The target is the YjcQ protein from Lachnospiraceae: MKRGIDMGTQLSKDADKLLCILYKKYLDKRKENVPKNDAKLCGGSNLIRDTLVPNWSLSDVDNTCWELSRAGMLKVNGSNNSIYLVWLSDSGIVYMENRFKNGVKEVTEFLTSFIP

The starting binder is a nanobody, numbered sequentially along its chain rather than by an antibody scheme: QVQLQESGGGLVQAGGSLRLSCAASGSLDSFIAVGWYRQAPGKEREQVAGINIKGRTDYADSVKGRFTISRDNDTVYLQMNSLKPEDTAVYYCAAHDVLDKLRGGGYNYWGQGTQVTVSS

The two are predicted to dock like this:
Amino acid sequence: MKRGIDMGTQLSKDADKLLCILYKKYLDKRKENVPKNDAKLCGGSNLIRDTLVPNWSLSDVDNTCWELSRAGMLKVNGSNNSIYLVWLSDSGIVYMENRFKNGVKEVTEFLTSFIP
Amino acid sequence: QVQLQESGGGLVQAGGSLRLSCAASGSLDSFIAVGWYRQAPGKEREQVAGINIKGRTDYADSVKGRFTISRDNDTVYLQMNSLKPEDTAVYYCAAHDVLDKLRGGGYNYWGQGTQVTVSS
Repeated sequence: MKRGIDMGTQLSKDADKLLCILYKKYLDKRKENVPKNDAKLCGGSNLIRDTLVPNWSLSDVDNTCWELSRAGMLKVNGSNNSIYLVWLSDSGIVYMENRFKNGVKEVTEFLTSFIP
Repeated sequence: QVQLQESGGGLVQAGGSLRLSCAASGSLDSFIAVGWYRQAPGKEREQVAGINIKGRTDYADSVKGRFTISRDNDTVYLQMNSLKPEDTAVYYCAAHDVLDKLRGGGYNYWGQGTQVTVSS
């Protein structure tokens, strides 16, 4: 079937988790008065893995970033197995602002759902 | 980046009360939990009370019914009533970032502590 649920059916559980983690970091930076264009920067996949999701394989981080890029949530620069720069897209920020209208508190509460 | 500063400690007679405050330099909404810990000389640091992002509280058995934790925006309080000499300790405010919790880390944000001394 050609038509499906847009962002909800295109994001795996891992992609949703990673996007929320990246957005929480973005909001933290914005509260520290980091300019928006700088706050959107997430770094390369090695940095994301090492500082945010150290239990993931680098391959899972790479694949998840590409999934989020295809969904319009991230912009990704690199090759299939070498991502050197990731940032939140403007569309991704708008999506997350509409999802979490009360800001970092709602993101923090949502992220608790991933704690065993 | 967020810093925690305790205040309100001091000397009080047994049966008295003190109210501790923990002021955060930024938003506490990034933290899954904020709590009070205490450490007496020669003893291990122990949790006294905690409050999570949803407002749920938890207490050590030794302080239940006497101590109350509460939060007002970016300040967390510990009301301590019916104080006993065994409550004498340095009291620390601590906070647990949700991202640190997700990656298996512990509390990474600690205040410098405030001394509470309860005389008989």

Every structure and outcome here is a computed view of the interface, and none is a laboratory measurement.

The first candidate, L102Y, is predicted to impair binding severely compared with the starting design, which serves as the reference. The binder's L102, in the CDR3 loop, rests against a hydrophobic patch formed by the target's I21, L111, F114 and I115. Tyrosine gives up I115, reaches the target's K17 and makes a hydrogen bond to the backbone of L111, while the binder's V98 gains contact with the target's K24. The additions do not pay off, perhaps because a flat, rigid ring suits this patch less well than a compact, branched side chain.

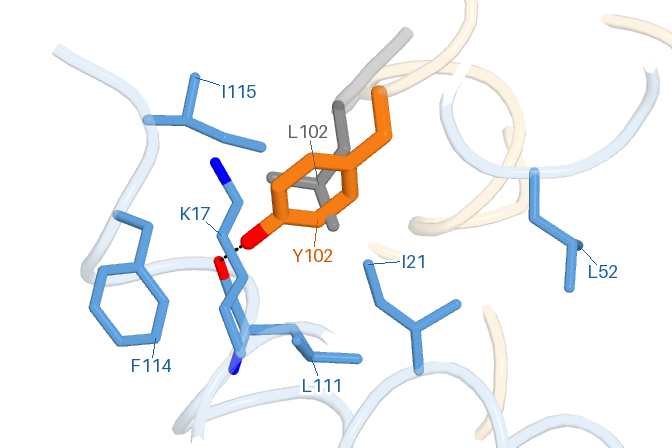
L102Y is shown among the target's K17, I21, L52, L111, F114 and I115, with the old side chain in gray, the new one in orange and target residues in blue. These views use one predicted model apiece and draw its polar contacts as dashes; a bond that most other predictions lack is treated as absent in the text.

L99F, also in CDR3, is predicted to impair binding by a wide margin. The leucine lies against the target's I21, K24 and K25, where the long carbon stems of the lysines can act as a greasy surface. Phenylalanine keeps those partners and adds L52, but its neighbors pay: the binder's V98 loses the target's T108, and L102 loses L111 and F114. The larger ring probably nudges the rest of the loop out of its seat.

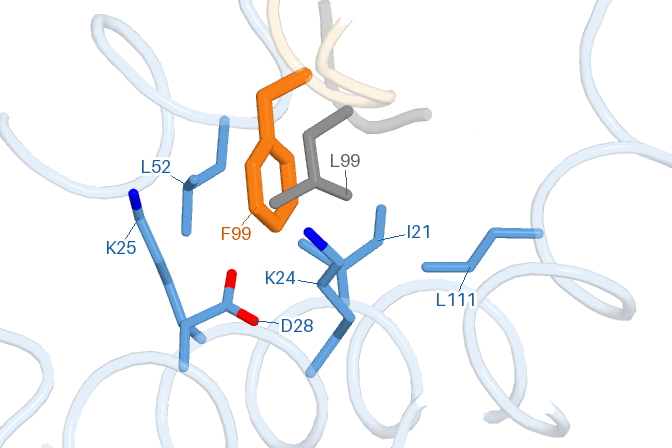
L99F is shown with the target's I21, K24, K25, D28, L52 and L111.

With D29R/L102G, the prediction is again a large impairment of binding. In the reference, D29 of CDR1 touches the target's K105 and forms a backbone hydrogen bond with T108. The candidate cannot be placed reliably on the target, so its new contacts are unknown. Arginine could bring a positive charge up against K105, and glycine leaves nothing to cover the hydrophobic patch, but the two effects cannot be separated.

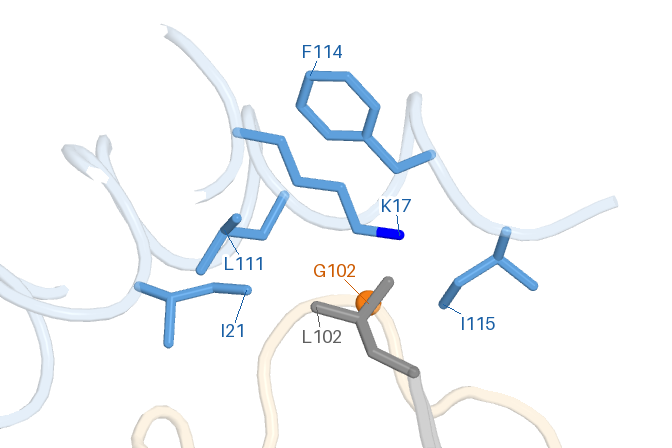
L102G is shown near the target's K17, I21, L111, F114 and I115, with the candidate laid onto the reference pose.

The pair S30P/I53W is expected to impair binding heavily. The binder's S30, in CDR1, has a backbone hydrogen bond with the target's K24 and another hydrogen bond with D28, while I53 of CDR2 leans on the target's K105 and E109. No dependable binding arrangement emerges after the swaps. Proline has neither a hydroxyl nor a backbone NH and stiffens the loop, and tryptophan needs far more room than isoleucine, so either could be responsible.

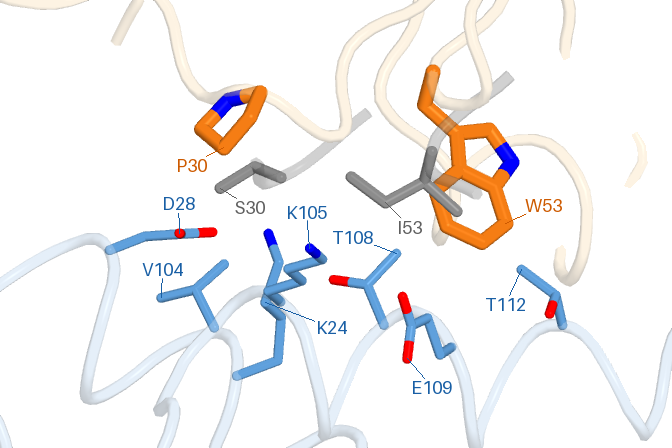
S30P and I53W are shown with the target's K24, D28, V104, K105, T108, E109 and T112.

L102E is predicted to impair binding sharply. The leucine's contacts with the target's I21, L111, F114 and I115 give way to an uncertain pose. Because this is a single swap, the damage can be traced to binder position 102. A likely reason is that glutamate's charge is costly to take out of water, and these nonpolar side chains offer nothing in return.

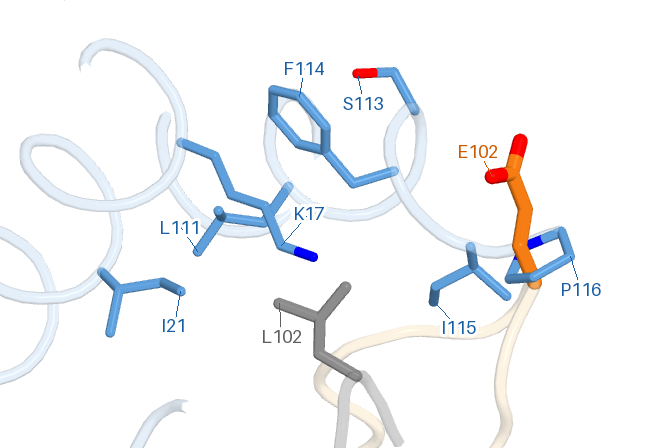
L102E, laid onto the reference pose, is shown with the target's K17, I21, L111, S113, F114, I115 and P116.

A large predicted impairment of binding also follows L102S. Serine makes no lasting contact with the patch that leucine covers, and the losses spread along CDR3. The binder's V98 leaves the target's T108, K101 leaves I115, and R103 drops its hydrogen bond to the backbone of T51. The binder's I32 and I53 pick up the target's I115 and T108, respectively, without making up the difference. This suggests that L102 anchors the loop around it.

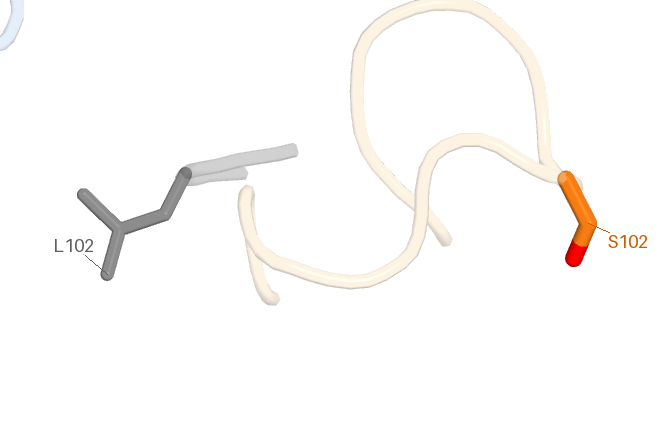
L102S is shown with the reference binder laid onto the new pose, and no target residue is near enough to be drawn.

The CDR1 candidate D29Q/I32S is predicted to impair binding greatly. Glutamine keeps the contact with the target's K105 and the backbone hydrogen bond to T108, and serine still touches T112 as isoleucine does. However, the binder shifts on the target, its S30 loses the hydrogen bond to D28, and its I53 parts from K105. Removing a negative charge near a lysine or shrinking the side chain at 32 might cause this movement. Swapped residues can keep their partners while the interface around them loosens.

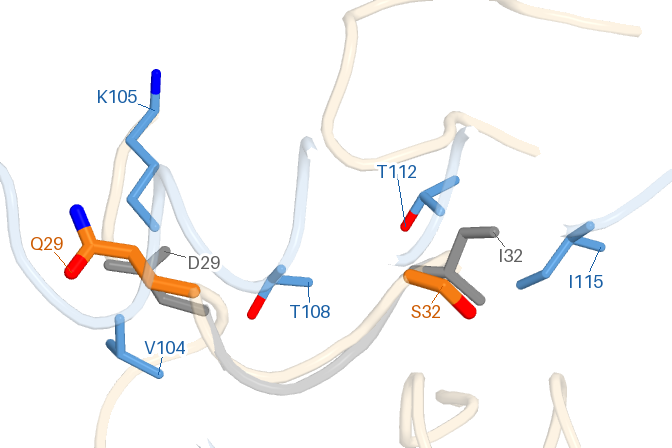
D29Q and I32S are shown with the target's V104, K105, T108, T112 and I115.

S27M/D29I, in the same loop, is predicted to impair binding, though less drastically. Methionine touches the target's K31 just as serine does. Isoleucine at 29 settles against the target's V104, giving up both K105 and the backbone hydrogen bond to T108. Elsewhere, the binder's I53 gains T108, and the target's T112 passes from the binder's I32 to V98. The loss of the aspartate's interactions is a plausible cause, although the methionine may contribute too.

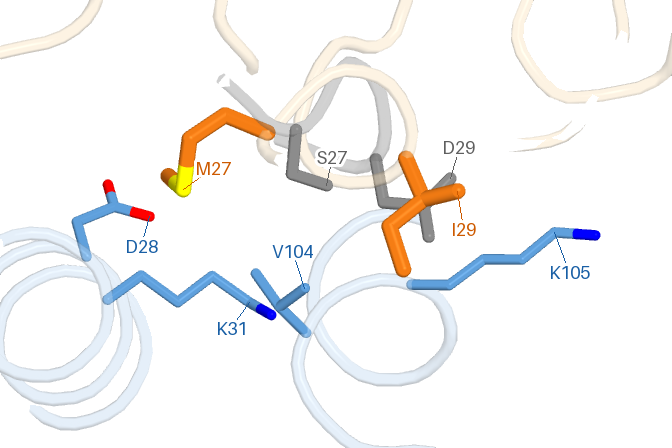
S27M and D29I are shown with the target's D28, K31, V104 and K105.

For L102F, the modelled result is a severe impairment of binding. Phenylalanine retains the target's I21, L111, F114 and I115 and adds K17, while the binder's I53 gains T108 and V98 gains K24. These contacts do not explain the outcome. Taken with the tyrosine result, it suggests that leucine's shape matters as well as its hydrophobicity, and that touching more residues need not mean a better fit.

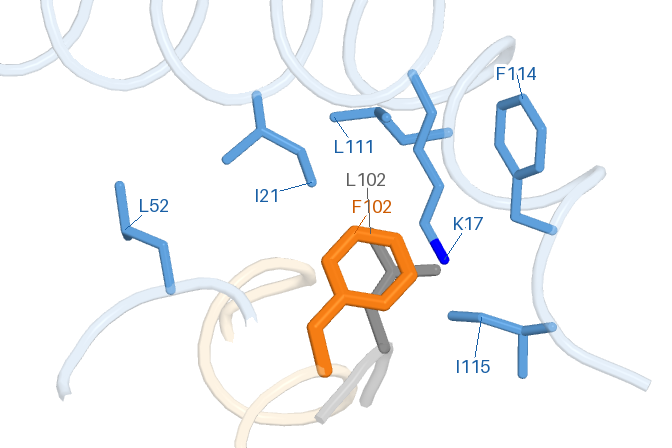
L102F is shown with the target's K17, I21, L52, L111, F114 and I115.

D58N/R103A is predicted to improve binding. Position 58, in the binder's CDR2, has no persistent contact with the target as either aspartate or asparagine. In CDR3, alanine loses the arginine's hydrogen bond to the backbone of the target's T51 but stays against P54, and the binder's V98 gains the target's K24. Removing a long, flexible, charged side chain may let the loop settle more comfortably, though an indirect effect of D58N is also possible. Both swaps are carried forward, and this candidate becomes the reference.

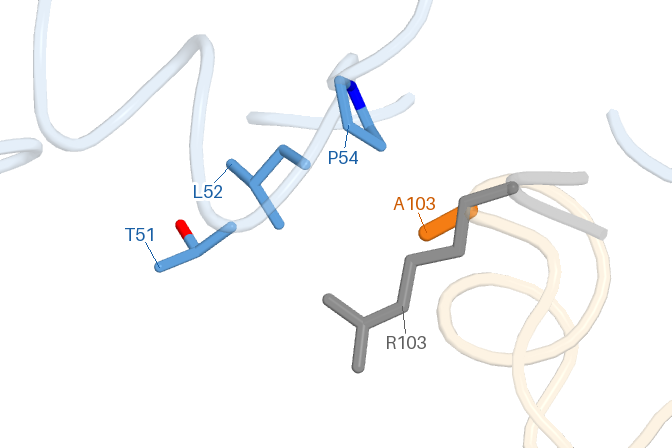
R103A is shown beside the target's T51, L52 and P54.

Against this new reference, V98L is predicted to impair binding badly. The binder's valine sits among the target's K24, T108 and L111, whereas the leucine candidate finds no reliable placement. The swap adds only one carbon, but it also moves the branch point away from the backbone. The space is probably too snug for the longer side chain, so even a chemically conservative swap can be disruptive.

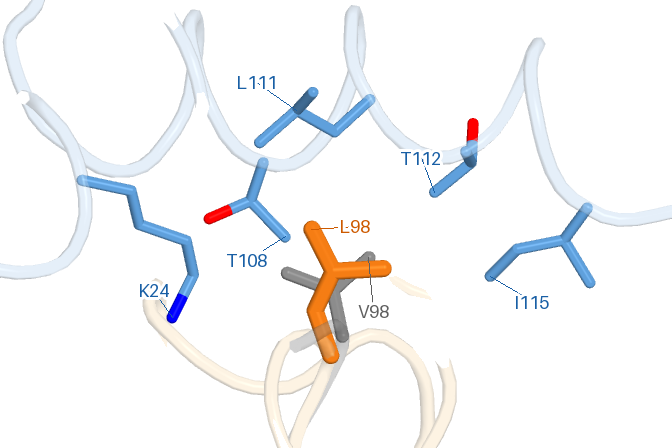
V98L is shown with the target's K24, T108, L111, T112 and I115.

With I32H in CDR1, binding is predicted to improve. Isoleucine touches the target's T112, whereas histidine lies against I115, and the binder's I53 takes over T112. The binder's S30 loses its backbone hydrogen bond to the target's K24, evidently a tolerable cost. The partly polar ring may suit the edge of the hydrophobic patch, where it could cover I115 while remaining exposed to water. I32H joins D58N/R103A in the reference.

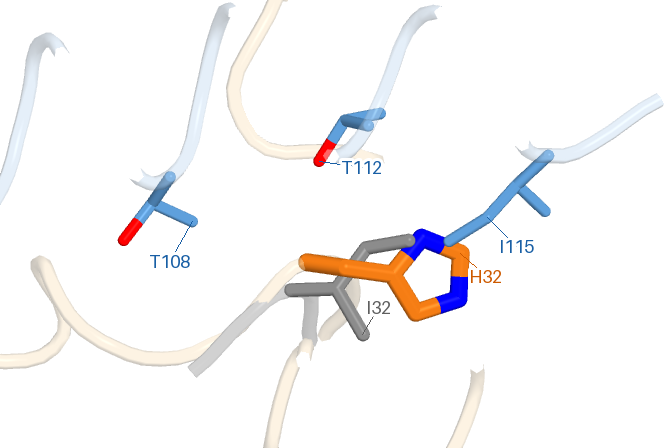
I32H is shown with the target's T108, T112 and I115.

L102S, now tried on this updated reference, is once more predicted to impair binding severely. Leucine here touches the target's I21, L111 and I115, and serine holds on to none of them. The binder's K101 also loses I115 and its A103 loses P54, although S30 recovers its backbone hydrogen bond to K24. The same result in both backgrounds suggests that the gains elsewhere have not relieved CDR3 of its need for a hydrophobic anchor.

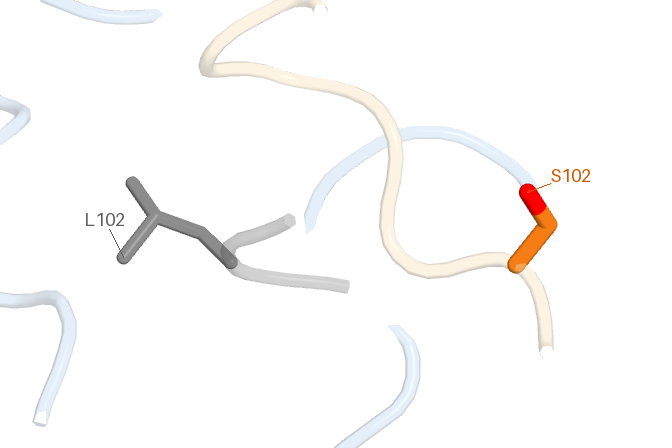
L102S is shown with the updated reference laid onto the new pose, with no target residue close enough to appear.

I53K/K101W brings a large predicted impairment of binding. In the reference, the binder's I53 now spans the target's K105, T108, E109 and T112 along one helix. Lysine keeps only T108 and E109, and forms no salt bridge with that glutamate. Tryptophan at 101 touches the target's I115, as the lysine it replaces does. The binder's K54 also loses E109, and V98 loses K24. Poorer coverage of the helix may be the cause, but the bulky tryptophan could share the blame.

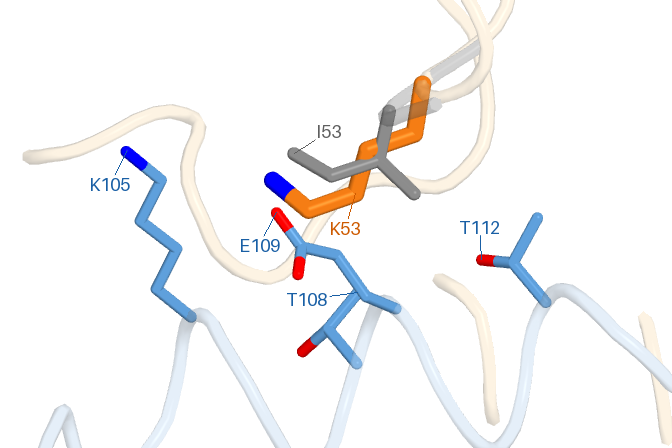
I53K is shown with the target's K105, T108, E109 and T112.

The CDR2 pair I53L/K54R is predicted to impair binding strongly. Leucine has the same atoms as isoleucine, yet it keeps the target's T108 and E109 while losing K105 and T112. Arginine preserves the positive charge at 54 but only grazes E109, against which the lysine rests. The precise shapes of these side chains seem to matter, although neither swap is tested alone.

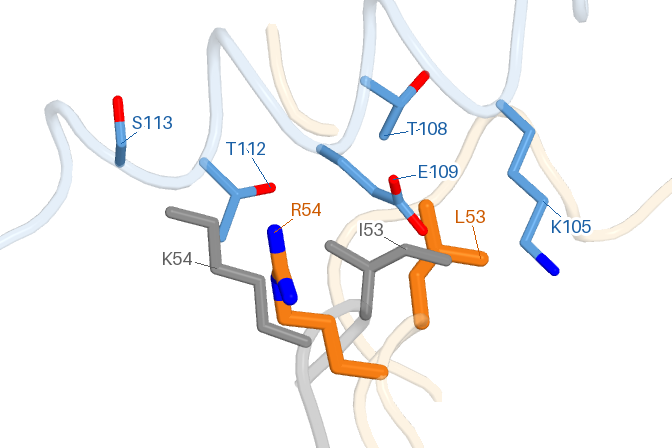
I53L and K54R are shown with the target's K105, T108, E109, T112 and S113.

V98F/L102W is expected to impair binding profoundly. Phenylalanine abandons valine's place among the target's K24, T108 and L111 and merely brushes I21 and I115. Tryptophan leaves leucine's site on I21, L111 and I115 for a faint contact with the target's L52 and N55. The binder's S30 regains its backbone hydrogen bond to K24, to little avail. As with the earlier enlargements at these positions, the side chains appear too big to seat properly.

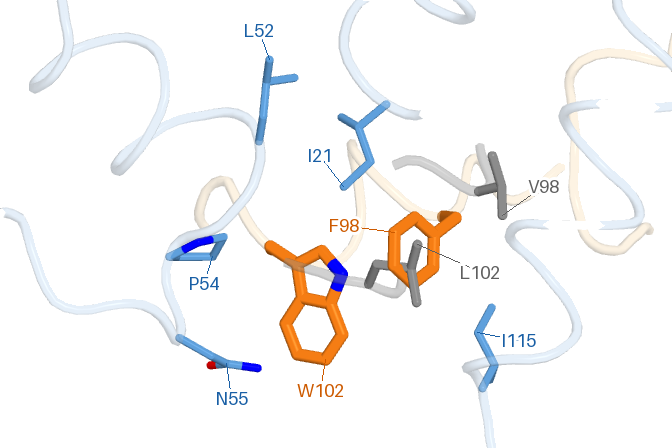
V98F and L102W are shown with the target's I21, L52, P54, N55 and I115, with the reference binder laid onto the new pose.

The best design overall carries I32H/D58N/R103A. It is predicted to bind far better than the starting nanobody, and its interface is modelled with confidence.

Its sequence is: QVQLQESGGGLVQAGGSLRLSCAASGSLDSFHAVGWYRQAPGKEREQVAGINIKGRTNYADSVKGRFTISRDNDTVYLQMNSLKPEDTAVYYCAAHDVLDKLAGGGYNYWGQGTQVTVSS

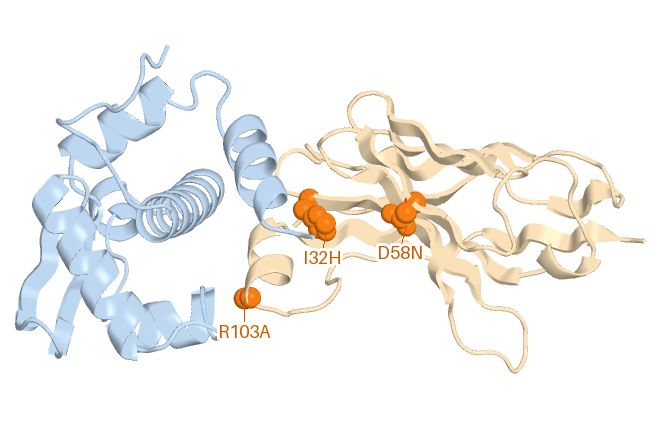
The final complex is shown with the target in pale blue, the binder in pale orange and the side chains that differ from the start as orange spheres.

For this target, the predictions favor a CDR3 with closely fitting aliphatic side chains. Binder position 102 wants leucine on the target's I21, L111 and I115, position 98 wants valine among K24, T108 and L111, and position 99 wants leucine against I21, K24 and K25. Aromatic rings are disfavored across this core, as are a longer side chain at 98 and small or charged residues at 102. Around the core, the binder's D97 forms a salt bridge with the target's K24 despite the nearby like charge of D28, and K101 touches I115. Alanine at 103, which comes together with asparagine at 58, is enough to maintain contact with the target's P54.

In CDR1, the predictions favor histidine at 32 against the target's I115. They also support keeping D29 beside the target's K105 and T108, and S30 hydrogen bonded to K24. In CDR2, they support isoleucine at 53 along the target's helix from K105 to T112, with K54 against E109. The evidence for positions 29, 30, 53 and 54 comes from paired swaps and is less certain. Above all, the predictions argue against adding bulk just to reach more of the target, especially where it unseats the CDR3 core.